Student: What surface does this nanobody cover?

Tutor: A patch of loops, strands and helix on a LexA repressor DNA-binding domain-containing protein from candidate-phyla bacteria. All structures and binding changes here are predictions, not measurements.

Student: The target is: MKQQTNKNNYWNEPIMKDGLLVEISPVDWQTLTALAAYINEQGKCSPSLEDLCAVLGLADIASVSKRLSKLEKKTFEGLPVVTINRSKKLNNKGVWVYSNNKYQLHPAILTIFSLSLARKSHQTSRGD

The starting nanobody is: EVQLQESGGGLVQAGGSLRLSCAASGSISSNSIMGWYRQAPGKQREVVAVILSDGTALYVDSVKGRFTISRDNAKNTVYLQMNSLKPEDTAVYYCNVKHLGEGGSEEWGKGTLVTVSS

Structure prediction before any mutation:
Amino acid sequence: MKQQTNKNNYWNEPIMKDGLLVEISPVDWQTLTALAAYINEQGKCSPSLEDLCAVLGLADIASVSKRLSKLEKKTFEGLPVVTINRSKKLNNKGVWVYSNNKYQLHPAILTIFSLSLARKSHQTSRGD
Amino acid sequence: EVQLQESGGGLVQAGGSLRLSCAASGSISSNSIMGWYRQAPGKQREVVAVILSDGTALYVDSVKGRFTISRDNAKNTVYLQMNSLKPEDTAVYYCNVKHLGEGGSEEWGKGTLVTVSS
């Protein structure tokens, strides 16, 4: 049992001690970083495939979908590195269209990106 | 400083159920991950389930459908309902809290033994 008391840099333990970088390829990290640009404090996001395509500099959404399908199969410490919920909805013309995928990042990956979230200072002093 | 107190372990026959509880003394940030880990004799500690502050739960495949993690943010308590227990679930179960962000920390409980007899 590892004892951890008051260590301010524990966020790096998945990288330093637990082999996260052995399990996750550079392409996977690029894709995870693109998703992390959209996450909330719970590690959830819902960018469109087009948004991801633009951020990643990829030619088409099929390339993004292929990356996501591969990433979805990866696990770290028994949990998926990302959970992807896919759904369809009827549009106002009665045609089934895909909704944006809903993503949940792995807790260890969320821990790494949580420093970026903690430093975001959103000044909303306006009462709108 | 946060201290974690597990309870609810014990001996149960296969097919039975147990409910583990872990209460935290002190403040738990609204941006925290609580979880249950287990360590069987001679094996490394492994994650069982984690739950985010919004109630999102993640499980390892071996417990999906049998175990349910939940949390009560008002009581700073995390629960693990373990149903359809198998002898391979025998382990010491540890509570864990990760506080995210700058100045974040991690706390572990002392563990509670669960023994599942065949």
């Amino acid at each position: 049992m590892k004892q951890q008391t008051n260590k301010n840099n524990y966020w790096n333990e998945p990288i330093m001690k637990d082999g996260l970088l052995v399990e996750i390829s550079p392409v996977d990290w690029q894709t995870l970083t693109a998703l992390a640009a959209y996450i909330n404090e719970q590690g959830k996001c819902s960018p469109s495939l087009e948004d991801l395509c633009a951020v990643l500099g990829l030619a088409d959404i099929a390339s993004v979908s292929k990356r996501l399908s591969k990433l979805e199969k990866k696990t770290f410490e028994g949990l998926p590195v990302v959970t992807i919920n896919r759904s369809k909805k009827l549009n106002n013309k009665g045609v089934w269209v895909y909704s944006n995928n809903k993503y949940q990042l792995h807790p260890a990956i969320l821990t790494i990106f949580s420093l970026s979230l903690a430093r975001k200072s959103h000044q909303t002093s306006r009462g709108d | 400083e946060v201290q974690l107190q597990e309870s609810g372990g014990g001996l149960v026959q296969a097919g039975g159920s147990l409910r583990l509880s872990c209460a935290a003394s002190g403040s738990i940030s609204s941006n925290s991950i609580m979880g249950w880990y287990r360590q069987a004799p001679g094996k490394q500690r492994e994650v069982v389930a984690v739950i985010l502050s919004d109630g999102t739960a993640l499980y390892v495949d071996s417990v999906k459908g049998r175990f349910t993690i939940s949390r009560d943010n008002a009581k700073n308590t995390v629960y693990l309902q373990m149903n359809s227990l198998k002898p391979e679930d025998t382990a010491v179960y540890y509570c864990n809290v990760k506080h995210l962000g700058e100045g974040g920390s991690e706390e572990w409980g002392k563990g509670t033994l669960v023994t599942v007899s065949s």

Numbering is sequential along each chain, not an antibody scheme, and mutations are always the binder's. What happens to binding with Tyr59→Pro + Gly104→Ser?

Tutor: Tyr59 in CDR2 grazes target Leu79, and Gly104 in CDR3 grazes target Lys7 and Tyr10. Predicted binding decreases sharply, with no reliable pose. Proline may distort the backbone, but neither mutation is isolated.

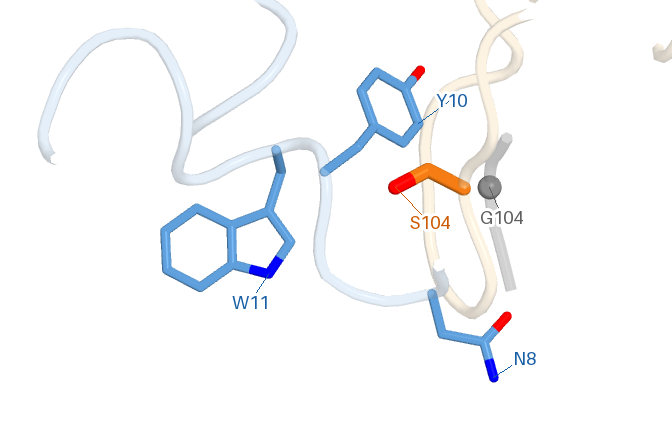
Gly104→Ser overlaid on the earlier pose, old residue gray and new orange, with target Asn8, Tyr10 and Trp11 blue. Here and below, any dashes link polar atoms that lie close in one sampled model; the text follows the consensus of the predictions, so the two can differ.

Student: Does binding rise after Asp54→Gln?

Tutor: Asp54 in CDR2 rests against target Gln42 and forms a salt bridge with Lys44. No, predicted binding falls steeply, and placement becomes uncertain. Neutral glutamine probably cannot replace that charge pairing.

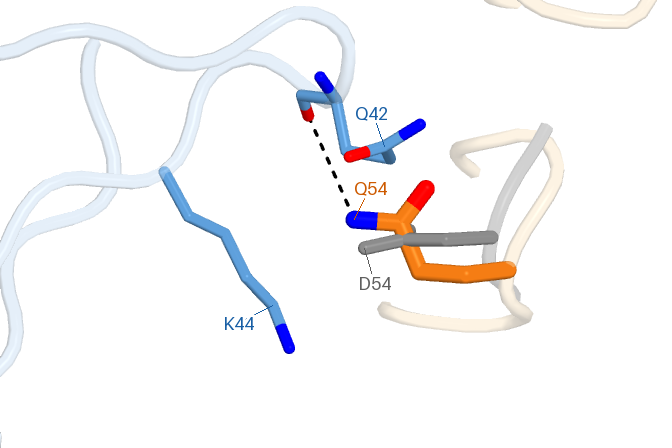
Asp54→Gln beside target Gln42 and Lys44.

Student: Consider Gly101→Leu. Does it raise, lower or preserve binding?

Tutor: Gly101 in CDR3 skims the target helix at Ser114, Leu115 and Ala118. The mutation lowers predicted binding. Leucine only brushes Ala118, and packing on target Glu77 and Leu79 is reduced, so its bulk may displace the binder.

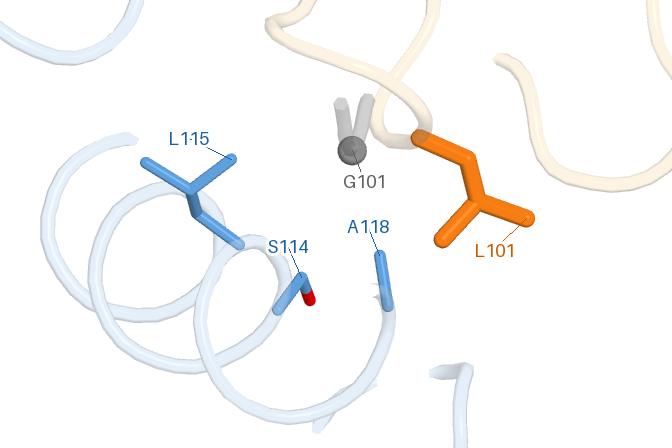
Gly101→Leu beside target Ser114, Leu115 and Ala118.

Student: Would Asp54→Ser + Ser105→Ala make a stronger or weaker candidate?

Tutor: Asp54 pairs with target Lys44, while Ser105 in CDR3 brushes target Lys7 and Tyr10. Much weaker, the prediction suggests, without a dependable pose. The lost charge is a plausible contributor.

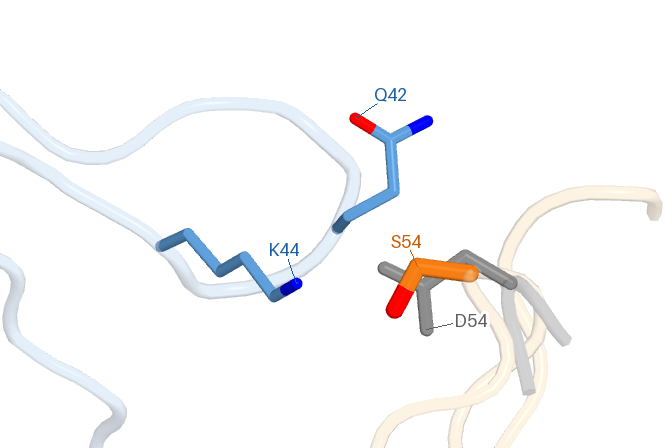
Asp54→Ser beside target Gln42 and Lys44.

Student: Rate Leu58→Ser: helps, hurts or neutral?

Tutor: Leu58 in CDR2 lies against target Leu79 and Pro107. It hurts predicted binding badly, leaving the docking uncertain. Small, polar serine probably covers that hydrophobic patch poorly.

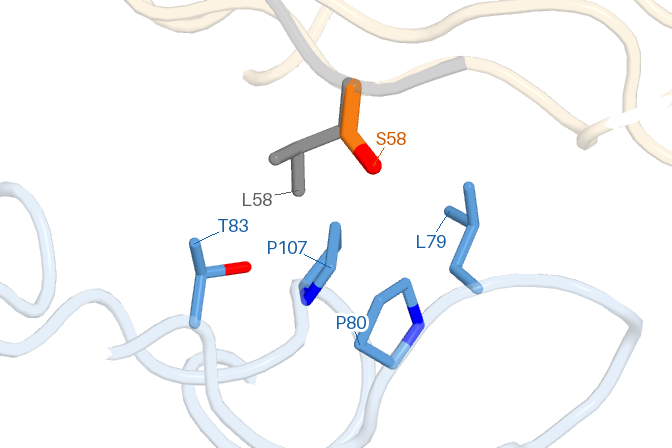
Leu58→Ser overlaid on the earlier pose, near target Leu79 and Pro107.

Student: What happens if we introduce Ile33→Val + Asp54→Ser?

Tutor: Ile33 in CDR1 contacts target Pro107, and Asp54 contacts target Gln42 and Lys44. Computed binding decreases greatly, and no clear pose emerges. Reduced packing and lost charge could both matter.

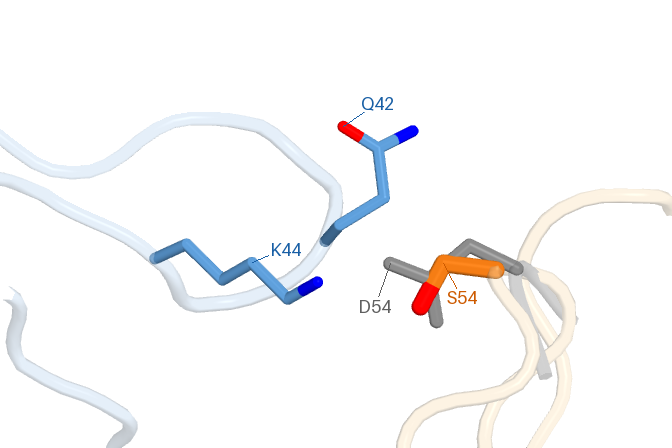
Asp54→Ser with target Gln42 and Lys44.

Student: Does binding rise after Leu58→Ile + Glu102→Leu?

Tutor: Leu58 covers target Leu79 and Pro107; Glu102 in CDR3 grazes target Ala118 and Arg119. No, predicted binding falls, with no trustworthy placement. Altered branching or the missing negative charge might be responsible.

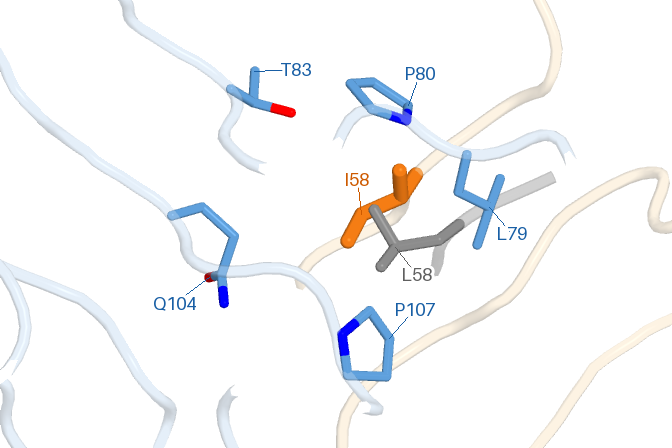
Leu58→Ile near target Leu79, Pro80 and Pro107.

Student: Does Ile33→Met + Asp54→Gly raise, lower or preserve binding?

Tutor: Ile33 meets target Pro107, and Asp54 pairs with target Lys44. It lowers modelled binding greatly, and the pose is unresolved. Glycine cannot form the salt bridge, though methionine may also fit poorly.

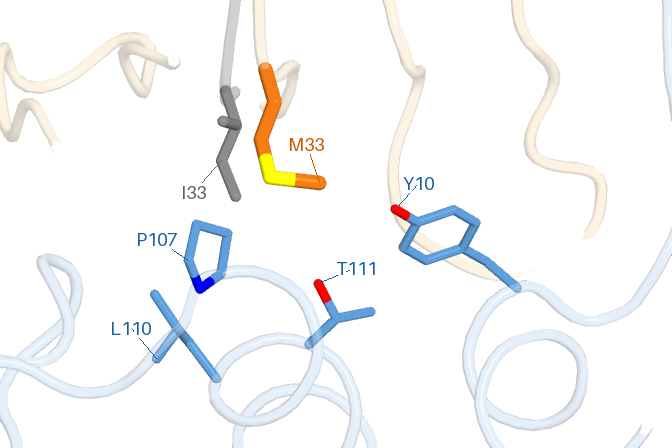
Ile33→Met near target Pro107, Leu110 and Thr111.

Student: Would Gly103→Asn + Gly104→Leu be stronger or weaker?

Tutor: In CDR3, Gly103 has no steady contact, and Gly104 skims target Lys7 and Tyr10. Stronger, by prediction, so this replaces the starting design as the current lead. Leu104 packs against target Tyr10 and Trp11, while Asn103 finds no lasting partner. Covering those aromatic rings may help, although the mutations are not separated.

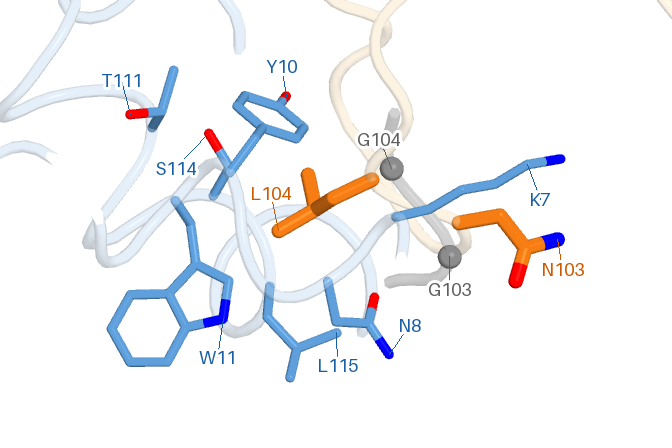
Gly103→Asn + Gly104→Leu with target Tyr10, Trp11 and Leu115.

Student: How would you rate Lys98→Pro + Gly101→Leu?

Tutor: Lys98 in CDR3 leans on target Tyr10; Gly101 brushes target Ser114 and Ala118. It hurts predicted binding severely, with no convincing pose. Proline may bend the loop, and Leu101 is already unfavorable alone in the starting design.

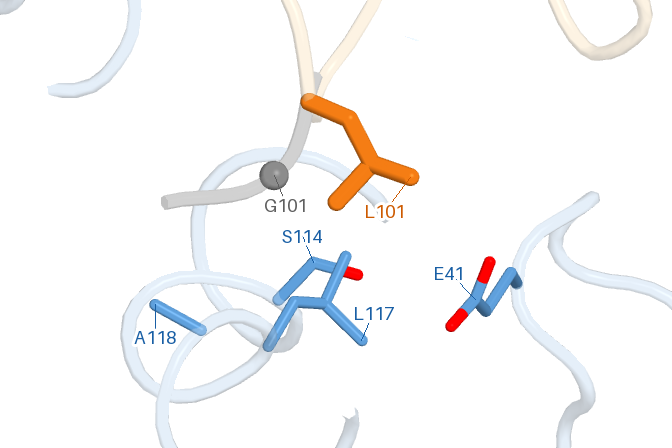
Gly101→Leu near target Ser114, Leu117 and Ala118.

Student: What happens with Asp54→His?

Tutor: Asp54 still meets target Gln42 and Lys44. Expected binding decreases sharply, and placement is unreliable. Histidine, like glutamine, serine and glycine, lacks the negative charge that seems important here.

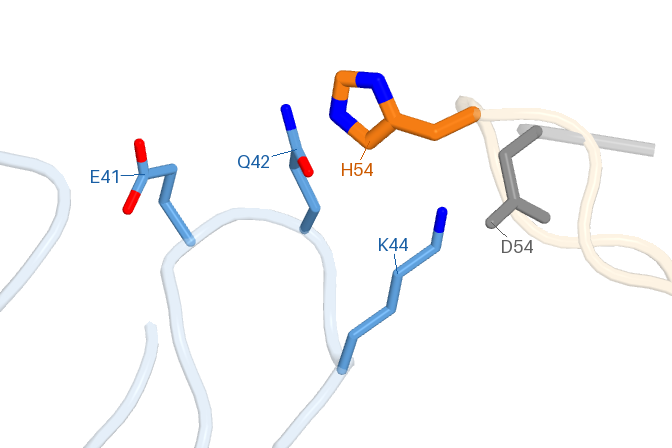
Asp54→His beside target Glu41, Gln42 and Lys44.

Student: Does binding rise after Leu58→Pro + Gly101→Ala?

Tutor: Leu58 sits on target Leu79 and Pro107; Gly101 skims target Ser114 and Ala118. No, predicted binding falls steeply, without a credible pose. Backbone strain from proline or crowding from alanine could contribute.

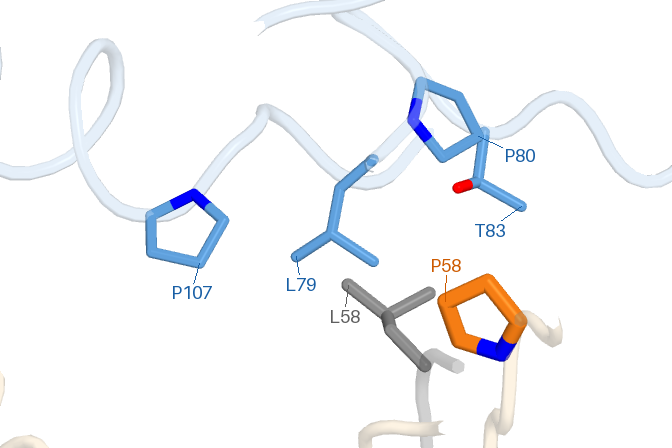
Leu58→Pro near target Leu79, Pro80 and Pro107.

Student: Is Ile33→Val + Leu104→Phe a stronger or weaker candidate?

Tutor: Ile33 touches target Pro107, and Leu104 covers target Tyr10 and Trp11. Much weaker, the prediction suggests. Val33 keeps its contact, while Phe104 keeps target Tyr10 but trades Trp11 for Thr111. Binder Asn31 loses hydrogen bonds to target Glu41 and Gln42, and binder Lys98 leaves Tyr10. Either mutation might unsettle the fit.

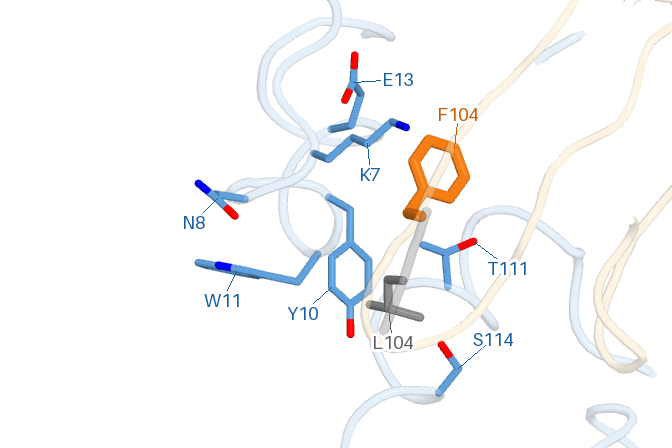
Leu104→Phe near target Tyr10, Trp11 and Thr111.

Student: Rate Thr56→Leu: helps, hurts or neutral?

Tutor: Thr56 in CDR2 hydrogen-bonds to target Lys44. It hurts predicted binding. Leu56 packs against target Gln104 instead, and contacts with target Gln42 and Pro107 are lost. Extra packing from binder Val50 and Leu52 apparently cannot compensate.

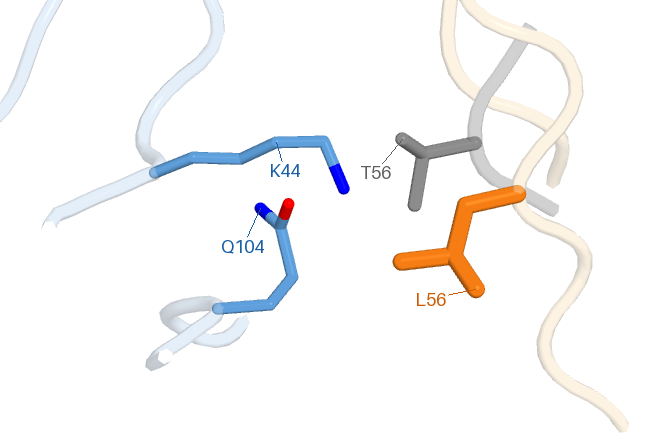
Thr56→Leu beside target Lys44 and Gln104.

Student: What happens if we introduce Leu52→Tyr?

Tutor: Leu52 in CDR2 lightly touches target Gln42, Lys44 and Gln104. Predicted binding increases, making this the current lead. Tyr52 packs against target Gln104 and Pro107 and hydrogen-bonds to the Leu105 backbone, while binder Val50 gains target Leu79 and Pro107. A ring tipped with a hydroxyl seems to suit this spot, outweighing other contacts lost at Gln42 and Pro107.

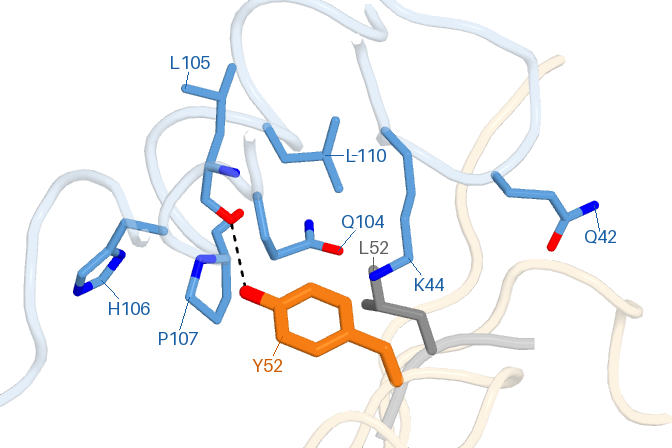
Leu52→Tyr near target Gln104, Leu105 and Pro107.

Student: Does binding rise after Lys98→Leu?

Tutor: Lys98 rests on target Tyr10. No, predicted binding stays about flat, and the current lead stands. Leu98 grazes target Pro107 and Thr111. Gains elsewhere, including a hydrogen bond to target Ser114, may offset lost ones to target Lys44 and Tyr10.

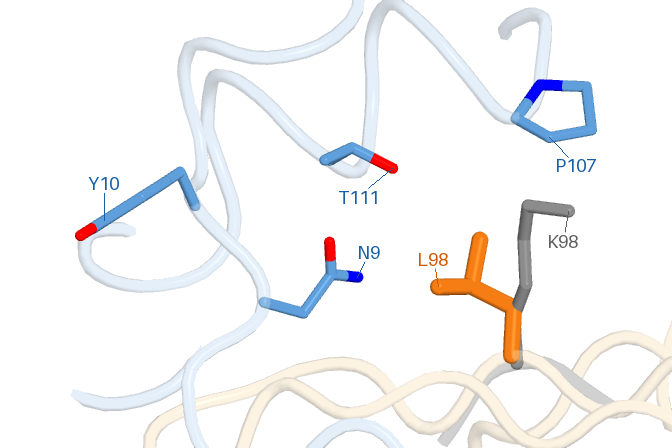
Lys98→Leu near target Tyr10, Pro107 and Thr111.

Student: Consider Leu100→Arg + Leu104→Val. Does it raise, lower or preserve binding?

Tutor: Leu100 in CDR3 contacts target Leu110 and Thr111; Leu104 now contacts target Tyr10 and Leu115. It lowers computed binding. Val104 keeps both partners, while Arg100 keeps Leu110 and exchanges Thr111 for a hydrogen bond to target Ser114. Charge on a hydrophobic surface, or valine's smaller size, may be costly.

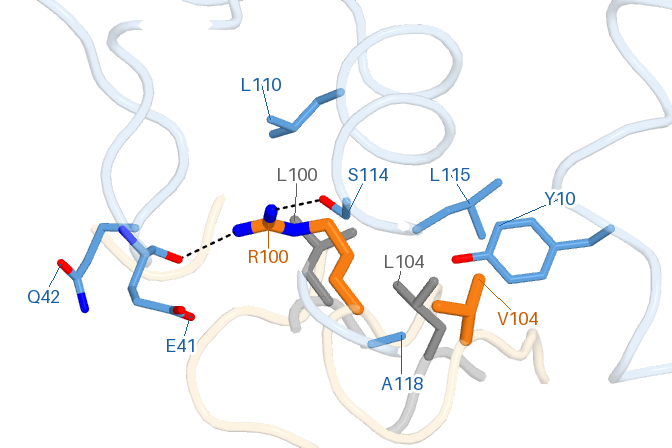
Leu100→Arg + Leu104→Val with target Tyr10, Leu110, Ser114 and Leu115.

Student: Would Lys98→Leu + Ser105→Asp be stronger or weaker?

Tutor: Lys98 lies against target Tyr10, and Ser105 brushes target Lys7 and Tyr10. Stronger, by prediction, and it becomes the current lead. The pose shifts: Leu98 packs against target Trp11 and Thr111, and binder Tyr37 engages target Tyr10 and Trp11, though some earlier contacts go. Since Lys98→Leu alone is neutral in its own round, Asp105 appears to matter alongside it. It has no steady contact, so the contacts don't explain how.

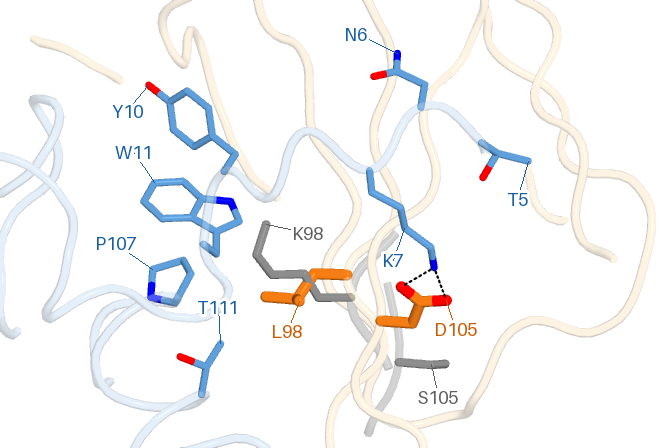
Lys98→Leu + Ser105→Asp with target Lys7, Tyr10, Trp11 and Thr111.

Student: Which design is best overall?

Tutor: That one, carrying Leu52→Tyr + Lys98→Leu + Gly103→Asn + Gly104→Leu + Ser105→Asp. It is predicted to bind far better than the start, with a confidently modelled interface. Its sequence is: EVQLQESGGGLVQAGGSLRLSCAASGSISSNSIMGWYRQAPGKQREVVAVIYSDGTALYVDSVKGRFTISRDNAKNTVYLQMNSLKPEDTAVYYCNVLHLGENLDEEWGKGTLVTVSS

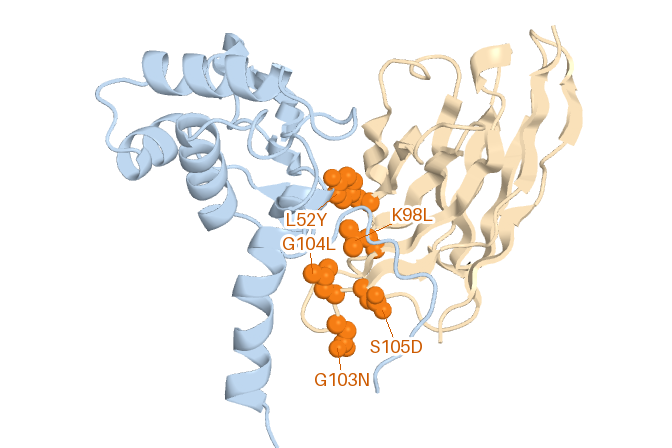
The whole final complex, target pale blue and binder pale orange, with side chains that differ from the start as orange spheres.

Student: So what does this target want from a binder?

Tutor: In CDR2, the predictions favor negatively charged Asp54 and hydrogen-bonding Thr56 facing target Lys44, with aromatic Tyr52 reaching target Gln104, Leu105 and Pro107. In CDR3, they favor leucines at 98, 100 and 104 against target Trp11, Leu110, Thr111 and Leu115, accompanied by Asp105. Binder Tyr37, Val47, Glu106 and Trp108 hold the target loop around Tyr10 in the model, though none is varied.

They disfavor removing the charge at binder position 54, placing polar serine at 58, and putting leucine at 56 or 101. Every variant that adds proline or replaces Ile33 also fares much worse, but each carries a second mutation, so those cautions are less certain.